The target is a dehydratase from Pseudomonadota, possibly a single domain of the protein.

Target sequence: MRFTIPPDHPCLPGHFPGHPVVPGVVVLEQVMTAIASADAVPAPWRLPQVKFLAPLLPGQEAEVRIEGAAPRWRFEVRHADAVLARGEIRSAAA

Starting nanobody, numbered sequentially along the chain: QVQLQESGGGLVQAGGSLRLSCAASGRTSGIRAVAWFRQTPGKEREFVAAILLRWGLELYADSVKGRLTISRGNAKNTVSLQMNVLKPDDTAVYYCAAIDFNLRSLKYYWGQGTQVTVSS

Computed backbone of the complex, before any changes:
């Protein structure tokens, strides 16, 4: 799954003064959308581990890579060959 | 469009606990996340914790992981921050933020803040 936040995003200046970066909650929303599209597993969801290794800038295309299946997935979010975020998502036992 | 009100701040001794609350009113239909930030004088606001409302997914800054817990509150349109084992370094004004976002837009709505003071 790929996504890009437009470089002229109208609300970016208000979220981090002087630093137009994509927030982690936006990135994680895309990770969850990718998992939910592949596996229809109901809540609750947990994020036992996540690391934000580099910022995602507006205009940069990001790719979400998911491995695993319920109740445990590993994810990476990448721009080009750089890993921007990685972590683990868990669901409740089905 | 959405208004936020923090409550629950105050003075507490190190090792103590506080529970902050963030109540939202007005138009909440586009809000996808609620987050807590904190700020000390002369510094930028620092991320503390967030919850993705659709998923119930919780995100924490490394500095607070294991001590602070974000959750939905008992009242509708309320998010709480349970703060345990408080340290003097946790002293700050705590702000909640409601975040309306999609792939084309991002907007923050901020509360007025509530002071947390942790004495040694």
């Amino acid at each position: 799954m790929r996504f890009t936040i437009p470089p002229d995003h109208p609300c970016l200046p208000g979220h981090f003064p002087g630093h137009p970066v994509v927030p982690g909650v936006v990135v994680l929303e895309q990770v969850m959308t990718a998992i939910a599209s592949a596996d229809a597993v109901p809540a609750p969801w947990r994020l036992p581990q996540v690391k934000f290794l580099a910022p995602l800038l507006p205009g940069q295309e990001a790719e979400v890579r998911i491995e695993g299946a319920a109740p445990r997935w590993r994810f990476e979010v990448r721009h080009a060959d750089a890993v921007l975020a990685r972590g683990e998502i868990r669901s409740a036992a089905a | 469009q959405v208004q936020l009100q923090e409550s629950g701040g105050g003075l507490v001794q190190a090792g103590g606990s506080l529970r902050l609350s963030c109540a939202a009113s007005g138009r909440t239909s586009g809000i996808r996340a609620v987050a807590w930030f904190r700020q000390t004088p002369g510094k930028e606001r620092e991320f503390v914790a967030a919850i993705l409302l659709r998923w119930g997914l919780e995100l924490y800054a490394d500095s607070v992981k294991g001590r602070l817990t974000i959750s939905r509150g008992n009242a509708k349109n309320t998010v709480s921050l349970q703060m345990n084992v408080l340290k003097p370094d946790d002293t700050a004004v705590y702000y909640c933020a409601a975040i309306d976002f999609n792939l084309r837009s991002l907007k923050y709505y901020w509360g007025q803040g509530t002071q947390v003071t942790v004495s040694s």

Every structure and every effect on binding described here is a computational prediction, not a measurement.

The first candidate carries Ala33Phe, Leu52Pro and Tyr108Leu, and its predicted affinity falls sharply. In the starting design, binder Ala33 rests on target Val25, binder Leu52 on target Val25 and Leu28, and binder Tyr108 on target His15. The candidate cannot be placed reliably on the target, so its new contacts are unknown. Crowding by phenylalanine or a backbone constrained by proline could be responsible. The starting design remains the baseline.

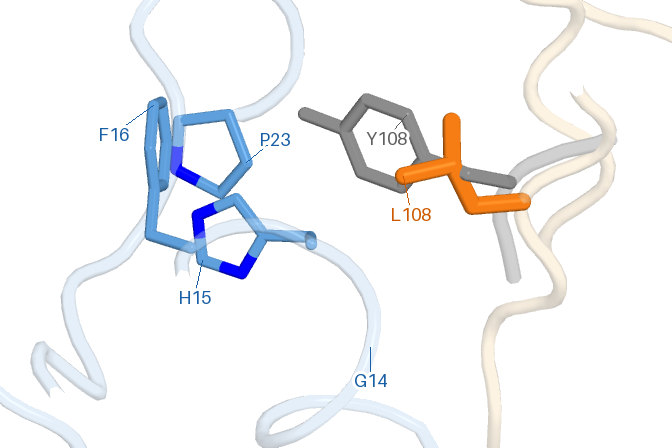
Tyr108Leu, laid onto the earlier pose near target Gly14, His15, Phe16 and Pro23, with the old side chain gray, the new one orange and target residues blue. These views use one predicted model apiece and draw its polar contacts as dashes; only those that persist from model to model count as bonds in the text.

With Leu52Phe, Leu57Val and Ser105Asn, the nanobody is more likely to bind, by the model. In CDR2, Phe52 keeps the leucine's contacts with target Val25 and Leu28 and extends to Glu29 and Met32, so a broad ring seems to suit this largely nonpolar helix face. The shorter binder Val57 gives up target Ile89 but holds Met32, Trp45, Arg46 and Leu47. In CDR3, Asn105 loses the serine's backbone hydrogen bond to target His9. Binder Trp55 also loses its hydrogen bond to target Glu29, while framework Glu44 and Phe47 gain contacts. Added nonpolar burial may outweigh the lost bonds, though no replacement is isolated. All three enter the baseline.

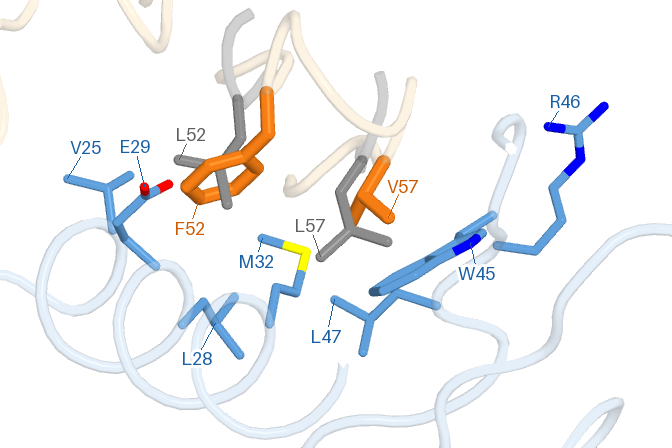
Leu57Val and Leu52Phe with target Val25, Leu28, Glu29, Met32, Trp45, Arg46 and Leu47.

Predicted affinity falls with Phe52Leu and Leu103Ser. Binder Leu52 falls short of target Met32, and the contacts of framework Glu44 and Phe47 disappear. In CDR3, Leu103 lies against target Ile5 and Gln30, whereas serine only brushes Pro6. Binder Trp55 regains its hydrogen bond to target Glu29, which apparently does not repay the lost packing.

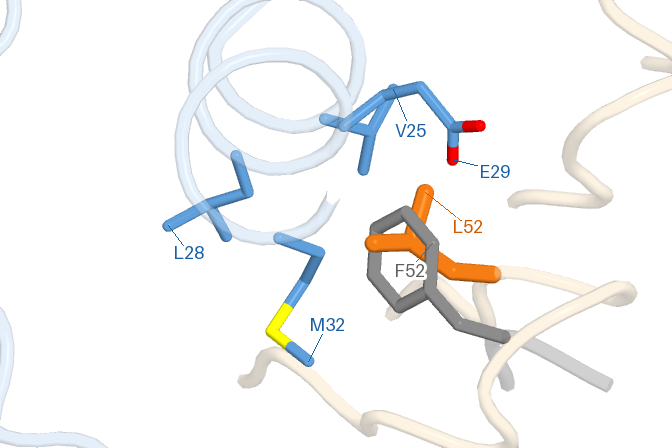
Phe52Leu with target Val25, Leu28, Glu29 and Met32.

Arg54Ile, Ile99Asn and Leu106Ile make the next candidate much less likely to bind, by the model. Binder positions 54 and 99 have only marginal contacts to lose. The clearer change is in CDR3, where Leu106 touches target His9 and Val26 and makes a backbone hydrogen bond to His9, while Ile106 keeps only Val26. Branching close to the backbone may reposition the loop, as binder Leu103 also leaves target Ile5.

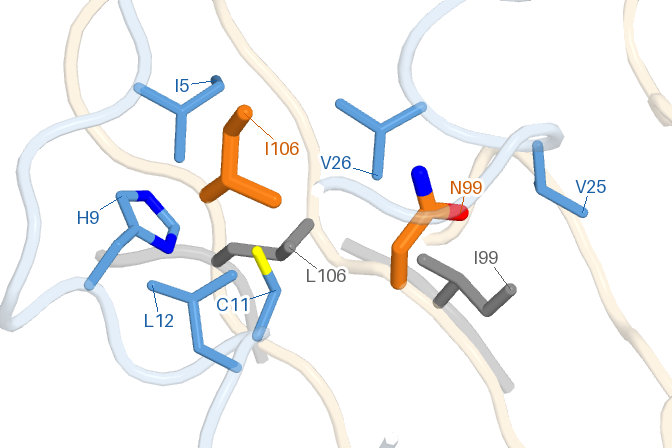
Leu106Ile and Ile99Asn with target Ile5, His9, Cys11, Leu12, Val25 and Val26.

Pairing Phe52Gly with Leu106Met lowers predicted affinity. Glycine removes the binder's ring from the target helix and barely reaches Val25 and Glu29. Binder Met106 trades target His9 and Val26 for Ile5, Val22 and Pro23. The pose shifts, and new backbone hydrogen bonds from binder Arg54 and Trp55 to target Glu29 seem insufficient compensation.

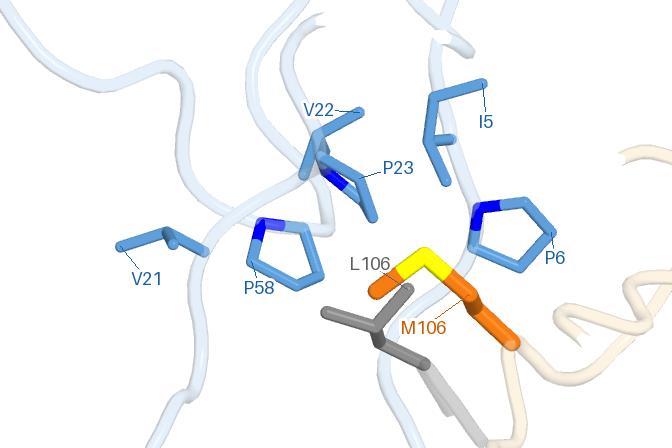
Leu106Met, with the old binder laid onto the new pose, near target Ile5, Pro6, Val22 and Pro23.

Leu59His and Tyr108Phe together raise predicted affinity. In CDR2, His59 keeps the leucine's contact with target Leu28 and adds Leu47. In CDR3, Tyr108 touches only target Pro13 in the baseline, while Phe108 also reaches Pro23, Val25 and Val26. Without the hydroxyl, the ring can plausibly settle further into this nonpolar patch, although either replacement may contribute. Both are carried into the baseline.

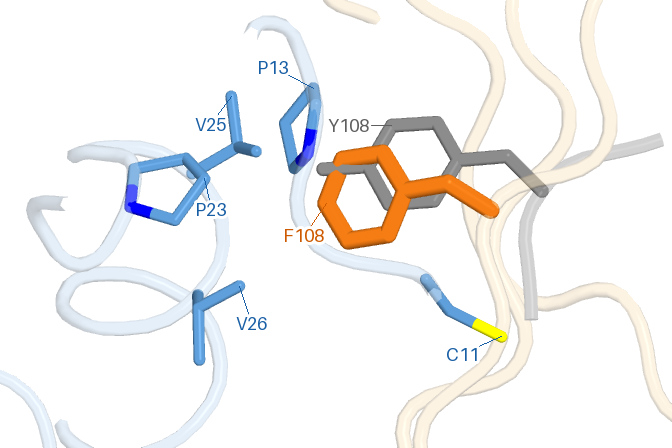
Tyr108Phe with target Cys11, Pro13, Pro23, Val25 and Val26.

A candidate with Ala50Ser, Ile99Gly and Phe101Tyr is far less likely to bind, by the model. Baseline Phe101, in CDR3, covers target Val25, Val26 and Glu29. The candidate docks differently, with its Tyr101 hydrogen bonding to target His9, Cys11 and Gln30 and keeping only Val26 of the old patch. Binder positions 50 and 99 remain peripheral. The new bonds belong to another pose and apparently do not match what the original fit provides.

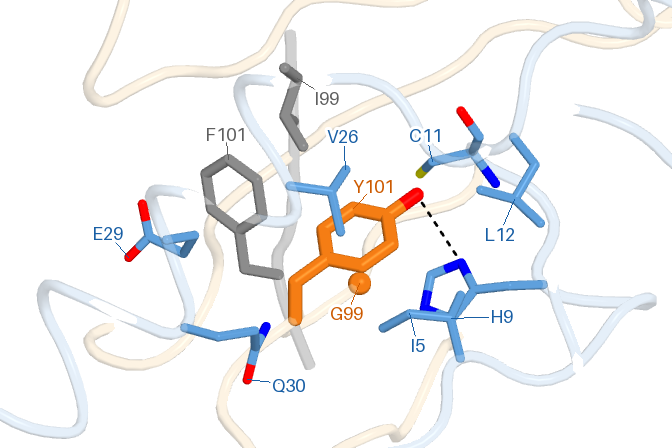
Phe101Tyr and Ile99Gly with target Ile5, His9, Cys11, Val26, Glu29 and Gln30.

Under Phe52Asp and Leu106Ile, predicted affinity drops steeply. No dependable pose emerges, so any explanation rests on the old contacts. Aspartate would put a negative charge on the binder where a ring meets target Val25, Leu28 and Met32, next to the acidic Glu29. Binder Ile106 may again disturb the bond to target His9.

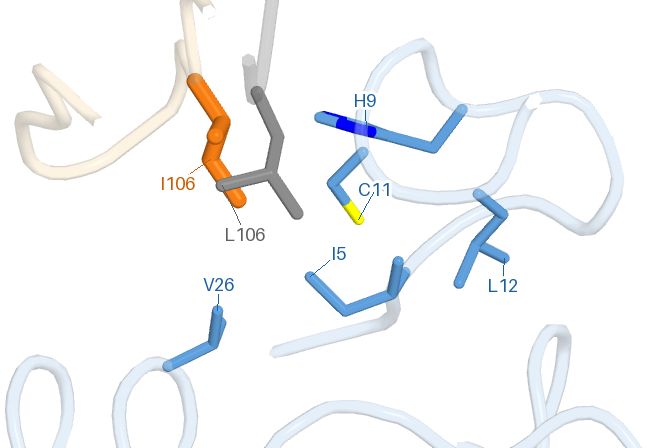
Leu106Ile with target Ile5, His9, Cys11, Leu12 and Val26.

Combining Ala50Gly, Phe52Ser and Leu103Phe brings a large fall in predicted affinity. Binder Ser52 hydrogen bonds to target Glu29 but gives up the ring's packing, and Gly50, like the alanine, only grazes target Val25. Binder Phe103 loses the leucine's hold on target Phe3, Ile5 and Gln30. The pose shifts, breaking the backbone hydrogen bond between binder Trp55 and target Trp45. A polar contact seems a poor exchange for these losses.

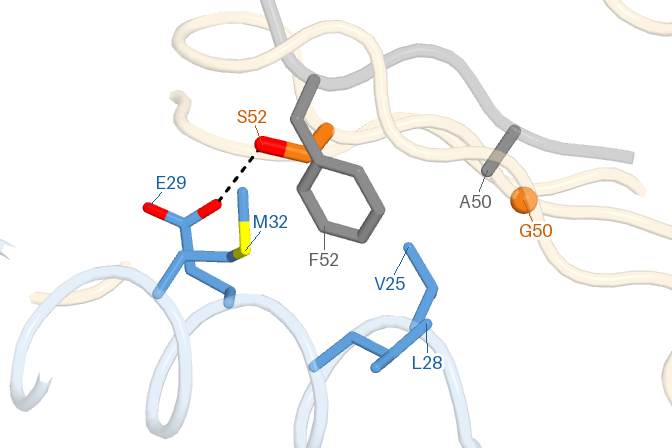
Phe52Ser and Ala50Gly with target Val25, Leu28, Glu29 and Met32.

Gly56Ile, Phe101Pro and Leu103Tyr leave the nanobody less likely to bind, by the model. In a shifted pose, CDR2 Ile56 gains target Ala43, where glycine only skims Trp45. However, binder Pro101 keeps target Glu29 without Val25 or Val26, and binder Tyr103 finds no stable partner. The weakened CDR3 packing probably outweighs the gain.

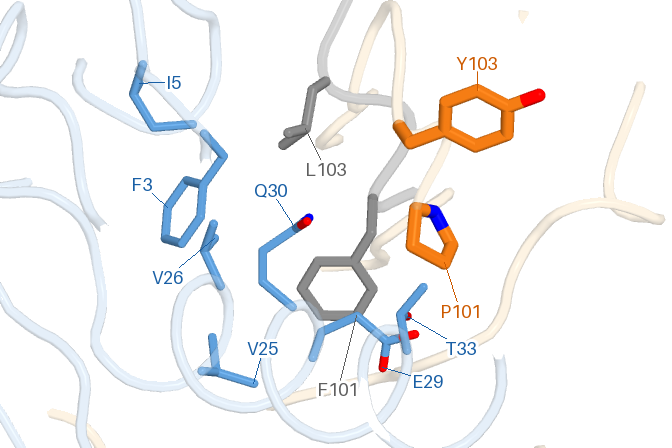
Phe101Pro and Leu103Tyr with target Phe3, Ile5, Val25, Val26, Glu29 and Gln30.

Predicted affinity is much lower with Phe52Leu, Phe101Lys and Leu103Ile. Binder Leu52 retains only target Leu28 and Met32, and binder Ile103 keeps target Ile5 and Gln30 but loses Phe3. Binder Lys101 might be expected to pair with target Glu29, yet it makes no lasting contact. Removing both rings from the helix is a likely cause of the fall.

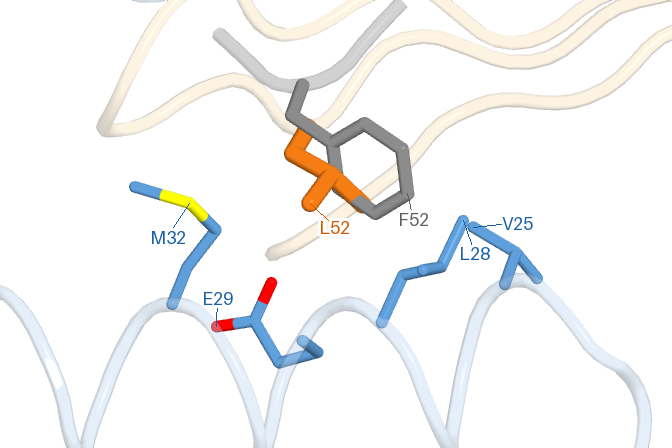
Phe52Leu with target Val25, Leu28, Glu29 and Met32.

Phe52Leu and Val57Leu restore two starting residues, and the candidate is much less likely to bind, by the model. Binder Leu57 regains target Ile89, but binder Leu52 now holds only target Leu28, and binder Phe47 and Phe108 both leave target Val25. This supports Phe52 and Val57 as a pair without separating their contributions.

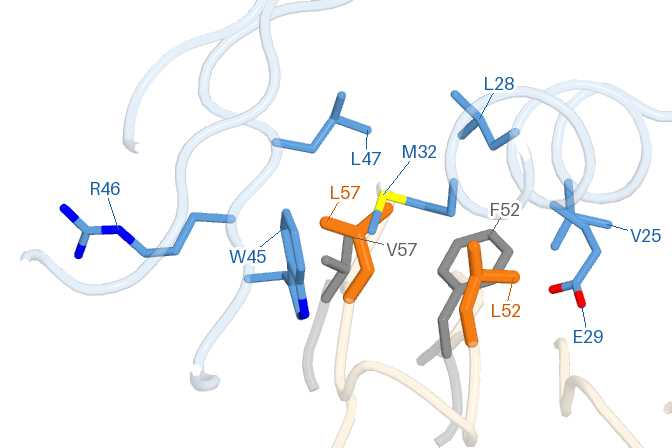
Val57Leu and Phe52Leu with target Val25, Leu28, Glu29, Met32, Trp45, Arg46 and Leu47.

With Phe52Tyr and Trp55Val, predicted affinity falls a long way. Baseline Trp55, in CDR2, spans target Glu29, Met32, Thr33 and Trp45, a surface valine is probably too small to cover. Binder Tyr52 could also force a hydroxyl into nonpolar surroundings. The predicted pose is too uncertain to confirm either idea.

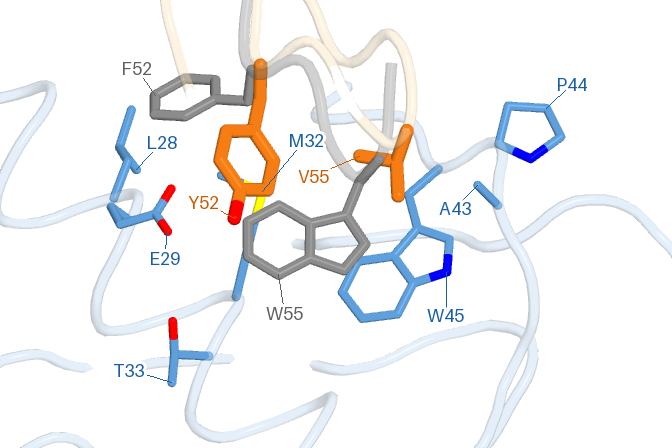
Trp55Val and Phe52Tyr, laid onto the earlier pose near target Leu28, Glu29, Met32, Thr33 and Trp45.

The replacements Arg32Lys, Leu103Ile and Phe108Leu reduce predicted affinity. In CDR1, Arg32 forms a salt bridge with target Glu29, which the shorter lysine scarcely reaches. Binder Ile103 has no steady contact here, and binder Leu108 keeps target Pro13 but loses Pro23, Val25 and Val26. Each preserves the general chemistry, so reach and shape appear to matter too.

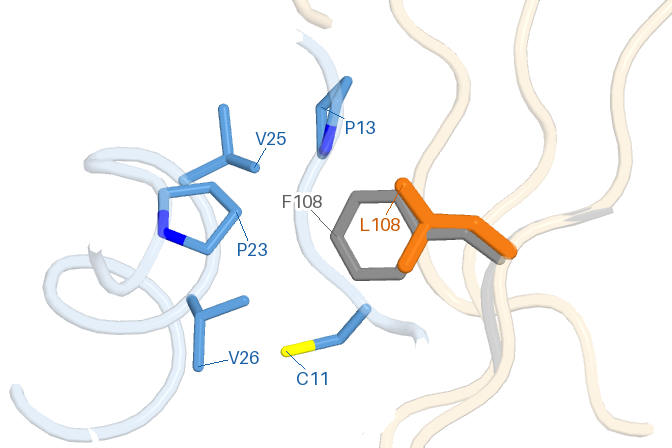
Phe108Leu with target Cys11, Pro13, Pro23, Val25 and Val26.

Carrying Trp55Leu, Leu103Met and Asn105Leu, the next candidate is less likely to bind, by the model. Binder Leu55 keeps target Met32 and Trp45, including the backbone bond, but loses Glu29 and Thr33. Binder Met103 retains only target Gln30, while position 105 stays at the fringe of target His9. Reduced coverage at binder positions 55 and 103 is the likeliest explanation.

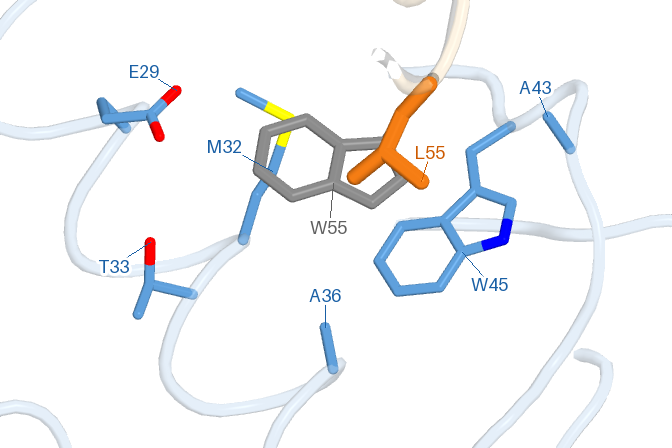
Trp55Leu with target Glu29, Met32, Thr33, Ala36 and Trp45.

For Trp55Phe with His59Leu, predicted affinity falls. Binder Phe55 preserves the backbone bond to target Trp45 but exchanges Glu29 and Thr33 for Ala36. Binder Leu59 keeps target Leu28 and swaps Leu47 for the target's Phe52, and binder Phe108 leaves target Pro13. These are mostly exchanges, so the contacts do not clearly explain the result.

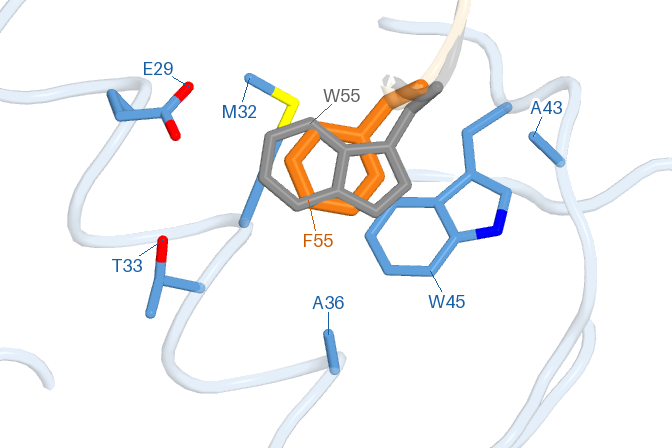
Trp55Phe with target Glu29, Met32, Thr33, Ala36 and Trp45.

Phe52Met and Val57Phe make binding far less likely, by the model. Binder Met52 misses target Met32, while binder Phe57 keeps the valine's contacts and adds target Ile89. The pose shifts, and binder Trp55 leaves target Glu29 and Thr33. Extra bulk at position 57 may displace CDR2, though the lost ring at 52 could matter as much.

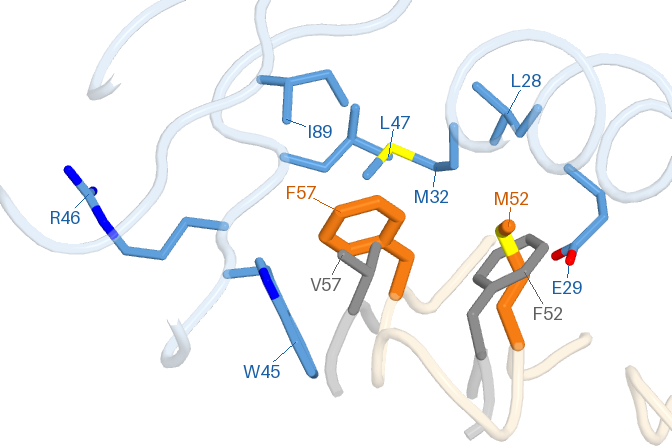
Val57Phe and Phe52Met with target Leu28, Glu29, Met32, Trp45, Leu47 and Ile89.

The best design overall is the baseline carrying Leu52Phe, Leu57Val, Leu59His, Ser105Asn and Tyr108Phe. Its interface is confidently modelled, and its predicted affinity is far above that of the start.

Final sequence: QVQLQESGGGLVQAGGSLRLSCAASGRTSGIRAVAWFRQTPGKEREFVAAIFLRWGVEHYADSVKGRLTISRGNAKNTVSLQMNVLKPDDTAVYYCAAIDFNLRNLKFYWGQGTQVTVSS

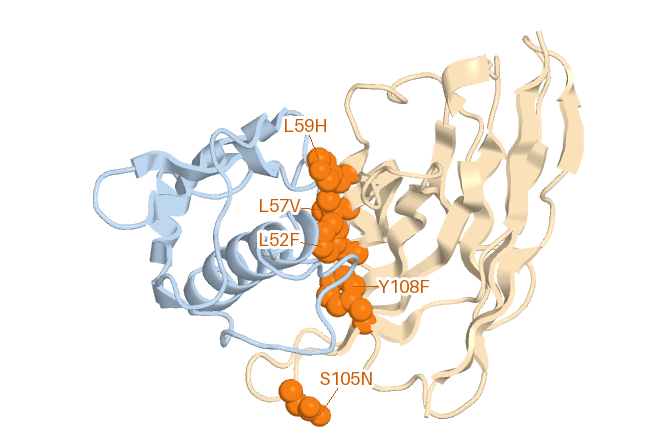
The final complex, with the target pale blue, the binder pale orange and side chains that differ from the start as orange spheres.

On this target, the predictions favor aromatic coverage of the helix running from Val25 to Thr33, supplied by binder Phe52, Trp55, Phe101 and Phe108 and supported by framework Phe47. Beside it, they favor a compact valine at binder position 57 against target Met32 and Trp45 to Leu47, and histidine at 59 against target Leu28 and Leu47. Leucine suits binder position 103, facing target Phe3, Ile5 and Gln30, and position 106, facing target Val26. The polar links to preserve run from binder Arg32 to target Glu29, from the binder Trp55 backbone to target Trp45, and from the binder Leu106 backbone to target His9.

The predictions disfavor shrinking the four CDR rings, adding hydroxyls or charges to their positions, enlarging position 57, and trading nonpolar packing for new hydrogen bonds. Because every candidate combines replacements, these preferences are inferred from patterns. They are best supported at binder position 52, where every candidate that gives up phenylalanine has lower predicted affinity.